The target was the mini-circle protein. Its binding site combined helical surface with loops bearing acidic, basic and aromatic side chains.

Target sequence: MPRMTTERTESIPRVDPSTTSGEREALEQWLDWHRATLARKCEGLDDAQLRTLSAAPSDLNLLGLVRHMAEVERGWFRNVLAGEKAAWIYATDEDNDRDIHVTDEDTYEEAYATWQAEIAHANALAAGHGLDDIGVGKHRGGKTYNLRWIYLHMIEEYARHNGHADLIRERVDGATGY

Starting minibinder sequence: MTEFMKMLLTKETVEDLDEAIEVLKKENYSEHAYENADALRALVVEQKGKDPENPDYAKLIKRVDNLREMYDKPGR

Predicted structure:
């Protein structure tokens, strides 16, 4: 009787969006799909590979993208939607791209944990709002954003960066795929 | 005039301006953060005009511009 080999380490779960759900569910499912996609692009790589700059002259790298998306999650949900005035995680006045500008001391373990914590917090905050609710965070010039706009922007930002991640991953180890 | 702007009226030195940046960093999406950053930038430019070869002013301007950009785009 042939022996089945143990499967490789499973990919991070990713659920395809329903094709028939209402607007709120569609927005949430597409955002979650893209969150999972970025995590999948980082699977199986060590920290040195995740820090690799594959697209000179761009500084983009997979570790930096995870750190960047943690900042973006915090900014839109904790600060714009909920008004928490939470400090930037990685960015500084001296380098507002310090999220992307990783060093040998920056690790995926820390970045992933931070990013997942921001996602959990973002989801908890969003659950208390309707799509037409305007975020209570103050912004420059009095501009305001409702939750629908925030979801659409999050999806757009993740989709753009997942496109970057696709090309970076392929340069690092040849892996392709959505 | 914001309270931050009133504070700036007595600031001249590189050290004064560096301290003002630290105060500005605590604005973190407050209602006046961008306006205060604009005021600080104007003051740094003014002091640079009095000592144009001092590289500290170019560094200060860059730091204020980074904060203005961060305050202009929520979440980056």
């Amino acid at each position: 009787m042939p022996r089945m080999t143990t499967e490789r380490t499973e990919s991070i779960p990713r659920v395809d969006p329903s094709t028939t759900s209402g607007e709120r569910e569609a927005l949430e499912q597409w955002l979650d799909w893209h969150r999972a996609t970025l995590a999948r692009k980082c699977e199986g790589l060590d920290d040195a590979q995740l820090r690799t700059l594959s697209a000179a002259p761009s500084d983009l790298n997979l570790l930096g993208l995870v750190r960047h998306m943690a900042e973006v999650e915090r900014g839109w949900f904790r600060n714009v939607l909920a008004g928490e005035k939470a400090a930037w995680i990685y960015a500084t006045d001296e380098d507002n791209d310090r999220d992307i500008h990783v060093t040998d001391e920056d690790t995926y373990e820390e970045a992933y944990a931070t990013w997942q914590a921001e996602i959990a917090h973002a989801n908890a905050l969003a659950a208390g709002h309707g799509l037409d609710d305007i975020g209570v965070g103050k912004h420059r010039g009095g501009k305001t954003y409702n939750l629908r706009w925030i979801y659409l922007h999050m999806i757009e930002e993740y989709a753009r960066h997942n496109g970057h991640a696709d090309l970076i991953r392929e340069r690092v180890d040849g892996a392709t795929g959505y | 005039m914001t309270e931050f702007m009133k504070m700036l009226l007595t600031k001249e030195t590189v050290e004064d301006l560096d301290e003002a940046i630290e105060v500005l960093k605590k604005e973190n999406y407050s209602e006046h953060a961008y306006e205060n950053a604009d005021a600080l930038r104007a003051l740094v430019v003014e002091q640079k005009g009095k000592d144009p070869e001092n590289p500290d002013y170019a560094k200060l301007i860059k730091r204020v511009d980074n904060l203005r950009e961060m305050y202009d785009k929520p979440g980056r």

All structures and effects described here were predicted, and none rests on a binding measurement.

Initially, binder helix 4 lay along the target loop from Trp88 to Asn96. Helix 2, the following loop and helix 3 reached target Asp93, Lys85 and Arg140, respectively. All mutations were in the 76-residue binder, and residues numbered above 76 belong to the target.

## Variant 1: Leu67→Lys

Leu67→Lys, in helix 4, was inferior to the starting design by the score. The leucine had rested against target Trp88 and Asp93, whereas the lysine variant could not be placed reliably. A charged group may have been poorly suited to a site beside the tryptophan ring. The starting design remained the current lead.

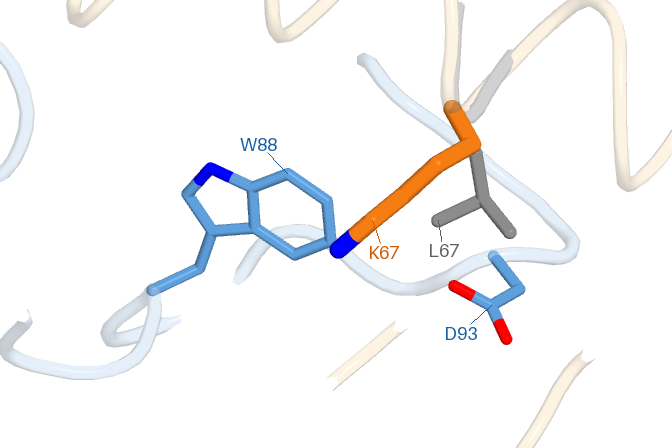
Leu67→Lys is shown with the old side chain in gray, the new one in orange, and target Trp88 and Asp93 in blue. The close-ups each come from a single predicted structure, whose polar contacts are dashed; a bond that most other predictions lack is treated as absent in the text.

## Variant 2: Asn28→Gln + Tyr71→Met

Asn28→Gln + Tyr71→Met was predicted to strengthen binding and became the current lead. In the loop after helix 2, Asn28 had hydrogen-bonded to the backbone of target Lys85 and Ala86; the longer glutamine instead lay against Trp88 and hydrogen-bonded to it. In helix 4, Met71 gave up the tyrosine's Trp88 contact but kept a backbone hydrogen bond to target His139. This comparison could not separate the two contributions.

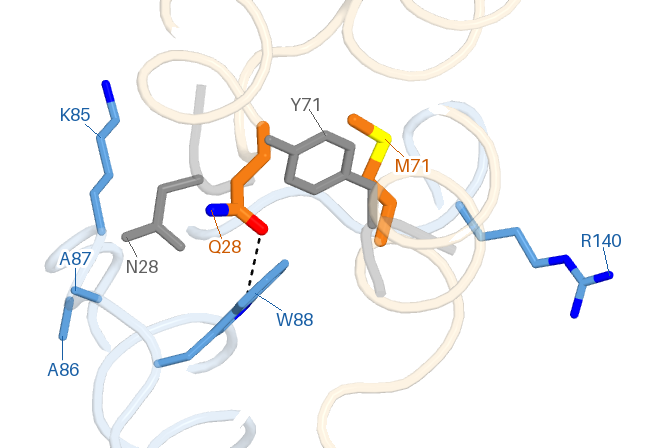
Asn28→Gln + Tyr71→Met is shown with target Lys85, Ala86, Trp88 and Arg140.

## Variant 3: Leu67→Val

Leu67→Val was far superior by the score and was carried forward. Valine retained the helix 4 contact with target Trp88 but no longer touched Asp93, against which binder Lys25 now settled. A shorter nonpolar side chain may have suited the ring while leaving the acidic residue room for polar partners.

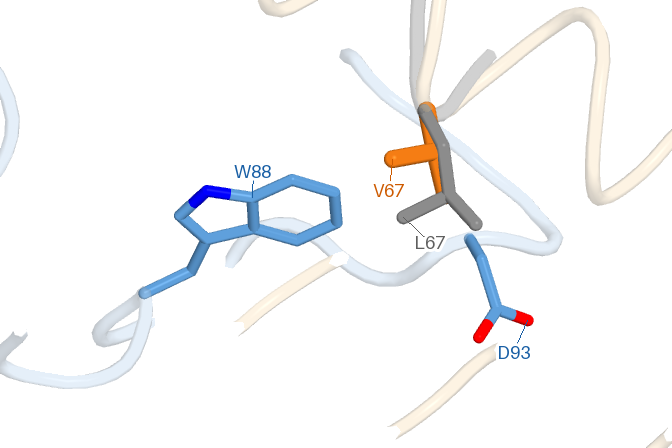
Leu67→Val is shown with target Trp88 and Asp93.

## Variant 4: Tyr29→Arg

The loop mutation Tyr29→Arg was predicted to weaken binding greatly and was discarded. Tyrosine had contacted target Asn79, Val80, Lys138 and His139, with a main-chain hydrogen bond to the Lys138 backbone. Arginine kept only the packing against Lys138, suggesting that a flexible, charged chain could not replace the broad ring.

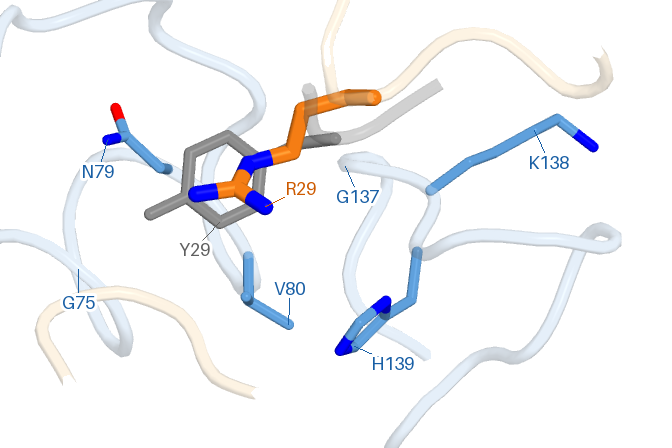
Tyr29→Arg is shown with target Asn79, Val80, Lys138 and His139.

## Variant 5: Glu22→Leu + Glu27→Arg

By the score, Glu22→Leu + Glu27→Arg in helix 2 was far inferior to the current lead. Leu22 removed a negative charge close to target Asp93, but Arg27 lost the salt bridge to Lys85 and found no lasting partner. That loss may have outweighed any relief of repulsion, although neither mutation was tested alone.

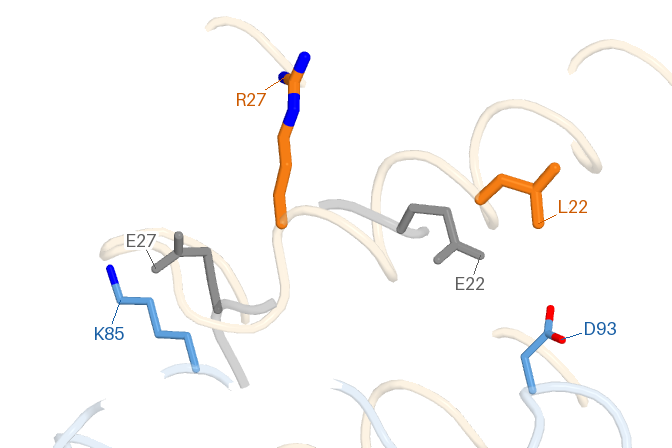
Glu22→Leu + Glu27→Arg is shown with target Lys85 and Asp93.

## Variant 6: Met71→Tyr

The reversion Met71→Tyr was predicted to impair binding, so methionine stayed. The Met71 backbone had hydrogen-bonded to target His139 and Arg140, which tyrosine only grazed, and binder Gln28 also lost its packing against Trp88. This isolated a benefit of methionine in the current lead, perhaps because its flexibility let the end of helix 4 seat more closely.

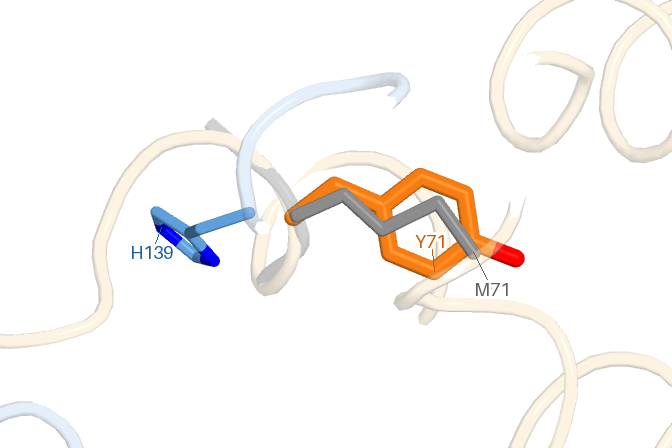
Met71→Tyr is shown with target His139.

## Variant 7: Lys73→Leu

Lys73→Leu, in the C-terminal loop, left predicted binding essentially unchanged and was not retained. A salt bridge to target Asp97 gave way to nonpolar contact with target Trp76 and Tyr145. Gains and losses here and elsewhere apparently balanced.

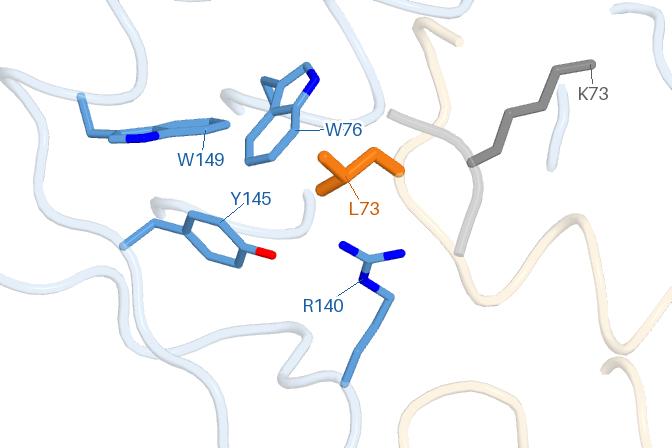
Lys73→Leu is shown with target Trp76, Arg140, Tyr145 and Trp149, the old binder overlaid on the new pose.

## Variant 8: Ser30→Thr

Ser30→Thr was predicted to improve binding, and this variant became the current lead. Both residues, in the loop before helix 3, only brushed target Lys138, so the contacts did not explain the gain.

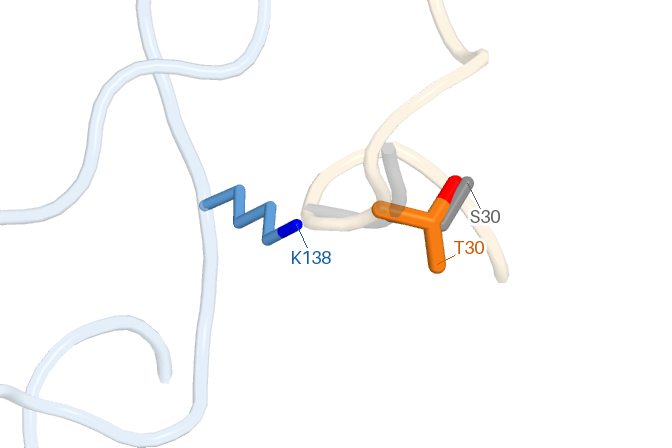
Ser30→Thr is shown with target Lys138.

## Variant 9: Arg63→His

Arg63→His, in helix 4, was inferior by the score and was dropped. Histidine still touched target Asp93 and Glu94, but a hydrogen bond to Glu94 replaced the salt bridge to Asp93. Binder Lys25 and Asn66 also lost their packing against Asp93. This acidic patch probably favored arginine's reach and charge over a shorter, mostly neutral side chain.

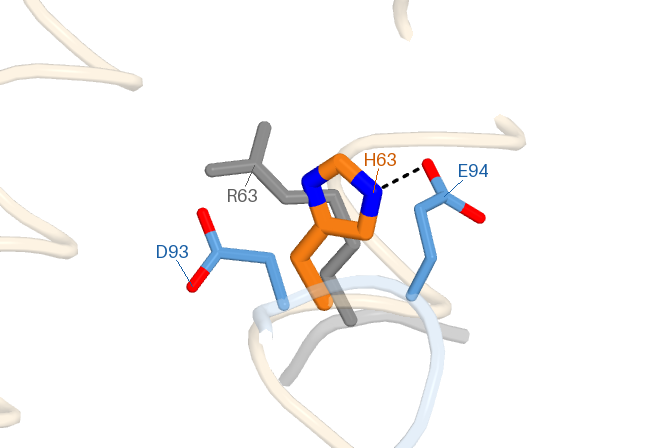
Arg63→His is shown with target Asp93 and Glu94.

## Variant 10: Glu31→Pro + Tyr34→Gln

Together, Glu31→Pro + Tyr34→Gln was predicted to impair binding severely. Pro31 preserved the loop's contact with target Lys138. In helix 3, Tyr34 had lain against target Arg140 and Gly141 and hydrogen-bonded to the Gly141 backbone, whereas glutamine scarcely reached Gly141. Loss of the ring, proline's backbone constraint, or both could have been responsible, and neither mutation was kept.

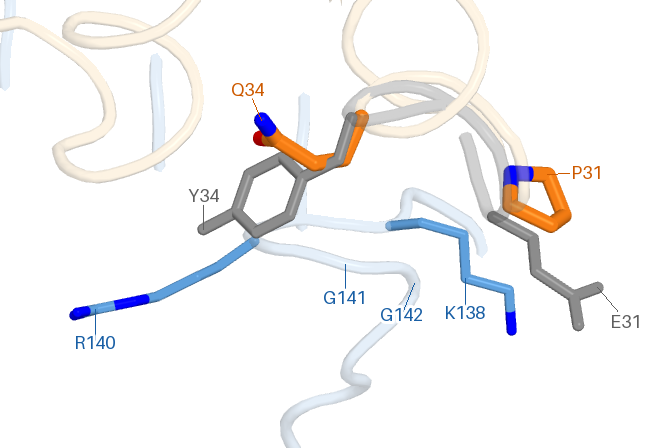
Glu31→Pro + Tyr34→Gln is shown with target Lys138, Arg140 and Gly141.

## Variant 11: Tyr29→Phe

Tyr29→Phe was far inferior to the current lead by the score. Phenylalanine kept contact with target Asn79 and reached Lys85, but lost Val80, His139 and the backbone hydrogen bond with Lys138. The salt bridge from binder Glu27 to Lys85 also disappeared. Taken with the arginine variant, this suggested that both ring and hydroxyl helped position the binder loop.

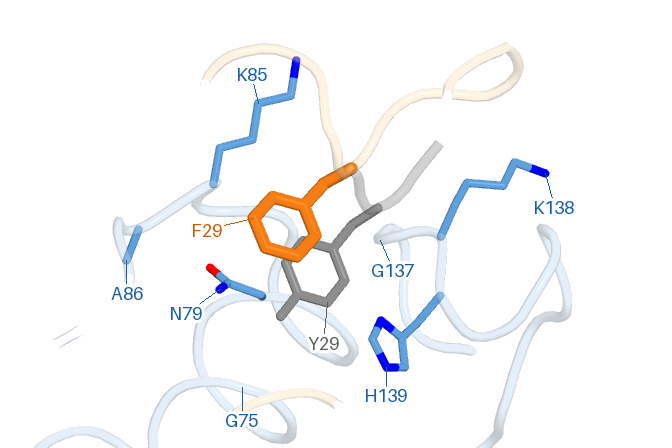
Tyr29→Phe is shown with target Asn79, Lys85, Lys138 and His139.

## Variant 12: Tyr34→Gln + Met70→Leu

Tyr34→Gln + Met70→Leu was predicted to weaken binding sharply and was set aside. Gln34 touched and hydrogen-bonded to target Arg140 but lost Gly141, while Leu70 in helix 4 kept methionine's contacts with Trp88 and Asn96. The poor showing of both Gln34 variants pointed to a role for the tyrosine, though neither isolated it.

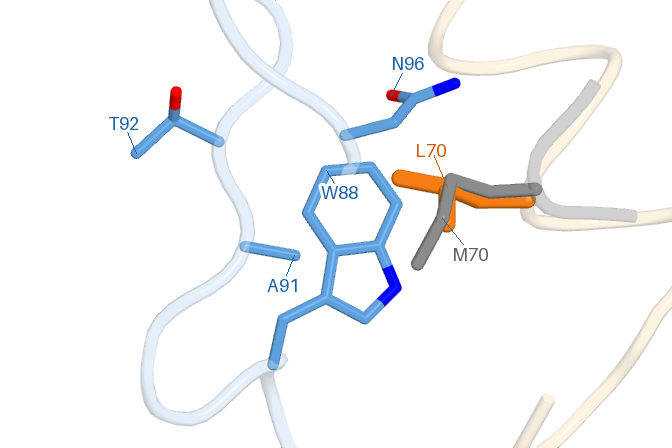
Met70→Leu is shown with target Trp88, Ala91 and Asn96.

## Variant 13: Glu69→Asp

Glu69→Asp, in helix 4, was about level with the current lead by the score and was not adopted. The shorter side chain lost the hydrogen bond to target Asn96, implying that this bond contributed little.

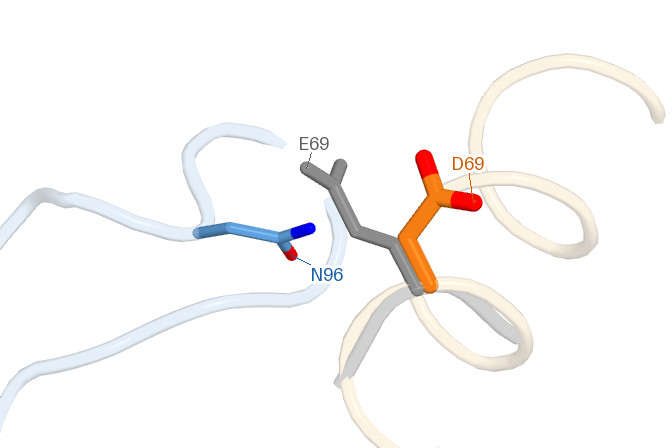
Glu69→Asp is shown with target Asn96.

## Variant 14: Asn66→Asp

Asn66→Asp, also in helix 4, was predicted to impair binding greatly and was rejected. Asparagine had fitted against target Asp93 and Asn96, with hydrogen bonds to the Asp93 backbone and from its own backbone to Asn96. The variant had no dependable bound arrangement. Aspartate lacks the amide's hydrogen-bond donor, and the acidic loop may also have repelled it.

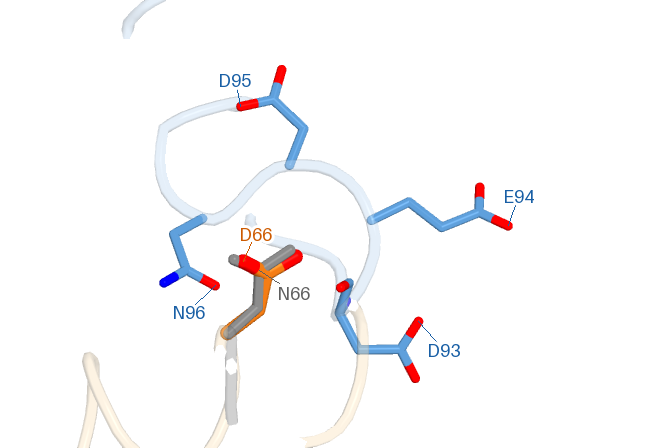
Asn66→Asp is shown with target Asp93 through Asn96, the variant overlaid on the earlier design's pose.

## Variant 15: Glu69→Arg

With Glu69→Arg, predicted binding hardly changed, and the current lead stood. Arginine hydrogen-bonded to target Asn96 as glutamate had, so this position appeared to tolerate either charge.

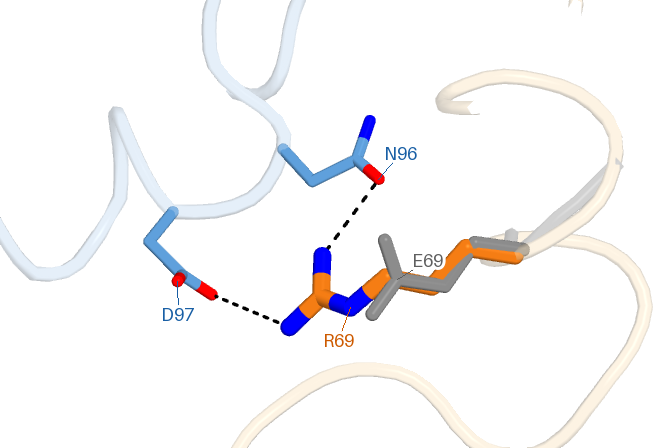
Glu69→Arg is shown with target Asn96 and Asp97.

## Variant 16: Asp56→Glu

Asp56→Glu was roughly neutral by the score and was not kept. This position, early in helix 4, made no persistent contact with the target as either residue.

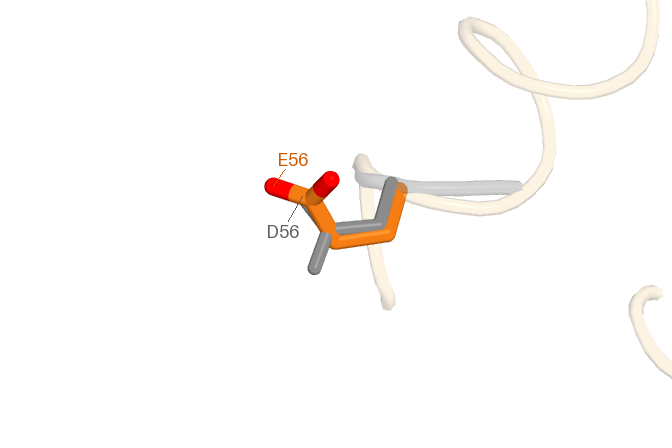
Asp56→Glu is shown with no target residue close enough to be drawn.

## Final design and target preferences

The best design was variant 8, carrying Asn28→Gln + Ser30→Thr + Leu67→Val + Tyr71→Met. It was far superior to the start by the score, and its interface was predicted with confidence.

Final sequence: MTEFMKMLLTKETVEDLDEAIEVLKKEQYTEHAYENADALRALVVEQKGKDPENPDYAKLIKRVDNVREMMDKPGR

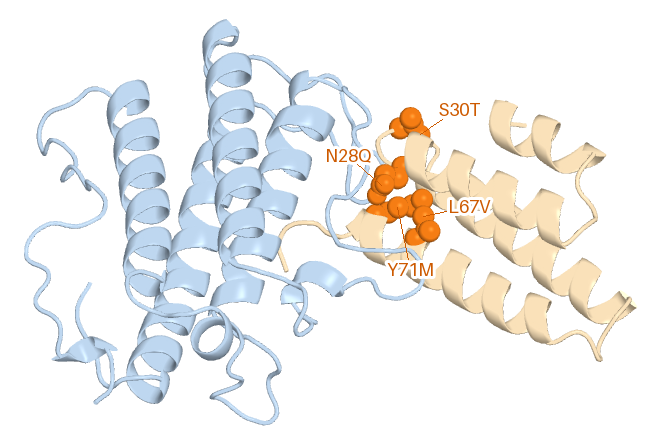
The final complex is shown with the target in pale blue, the binder in pale orange, and side chains differing from the start as orange spheres.

Along binder helix 4, the predictions favored a positive arginine at 63 and a neutral amide at 66, both facing the acidic target loop around Asp93. They preferred small, nonpolar valine to leucine or lysine at 67, and flexible methionine to tyrosine at 71, whose backbone met target His139 and Arg140. In the binder loop, they favored tyrosine at 29, bridging target Asn79 and His139, and threonine at 30 for reasons that remained unclear.

Paired mutations gave less certain support to an acidic residue at binder position 27 opposite target Lys85, glutamine at 28 against Trp88, and tyrosine at 34 against Arg140 and Gly141. Binder positions 56, 69 and 73 tolerated the substitutions tried. The single changes most disfavored by the predictions were replacing Tyr29, even with phenylalanine, and placing a negative charge at 66.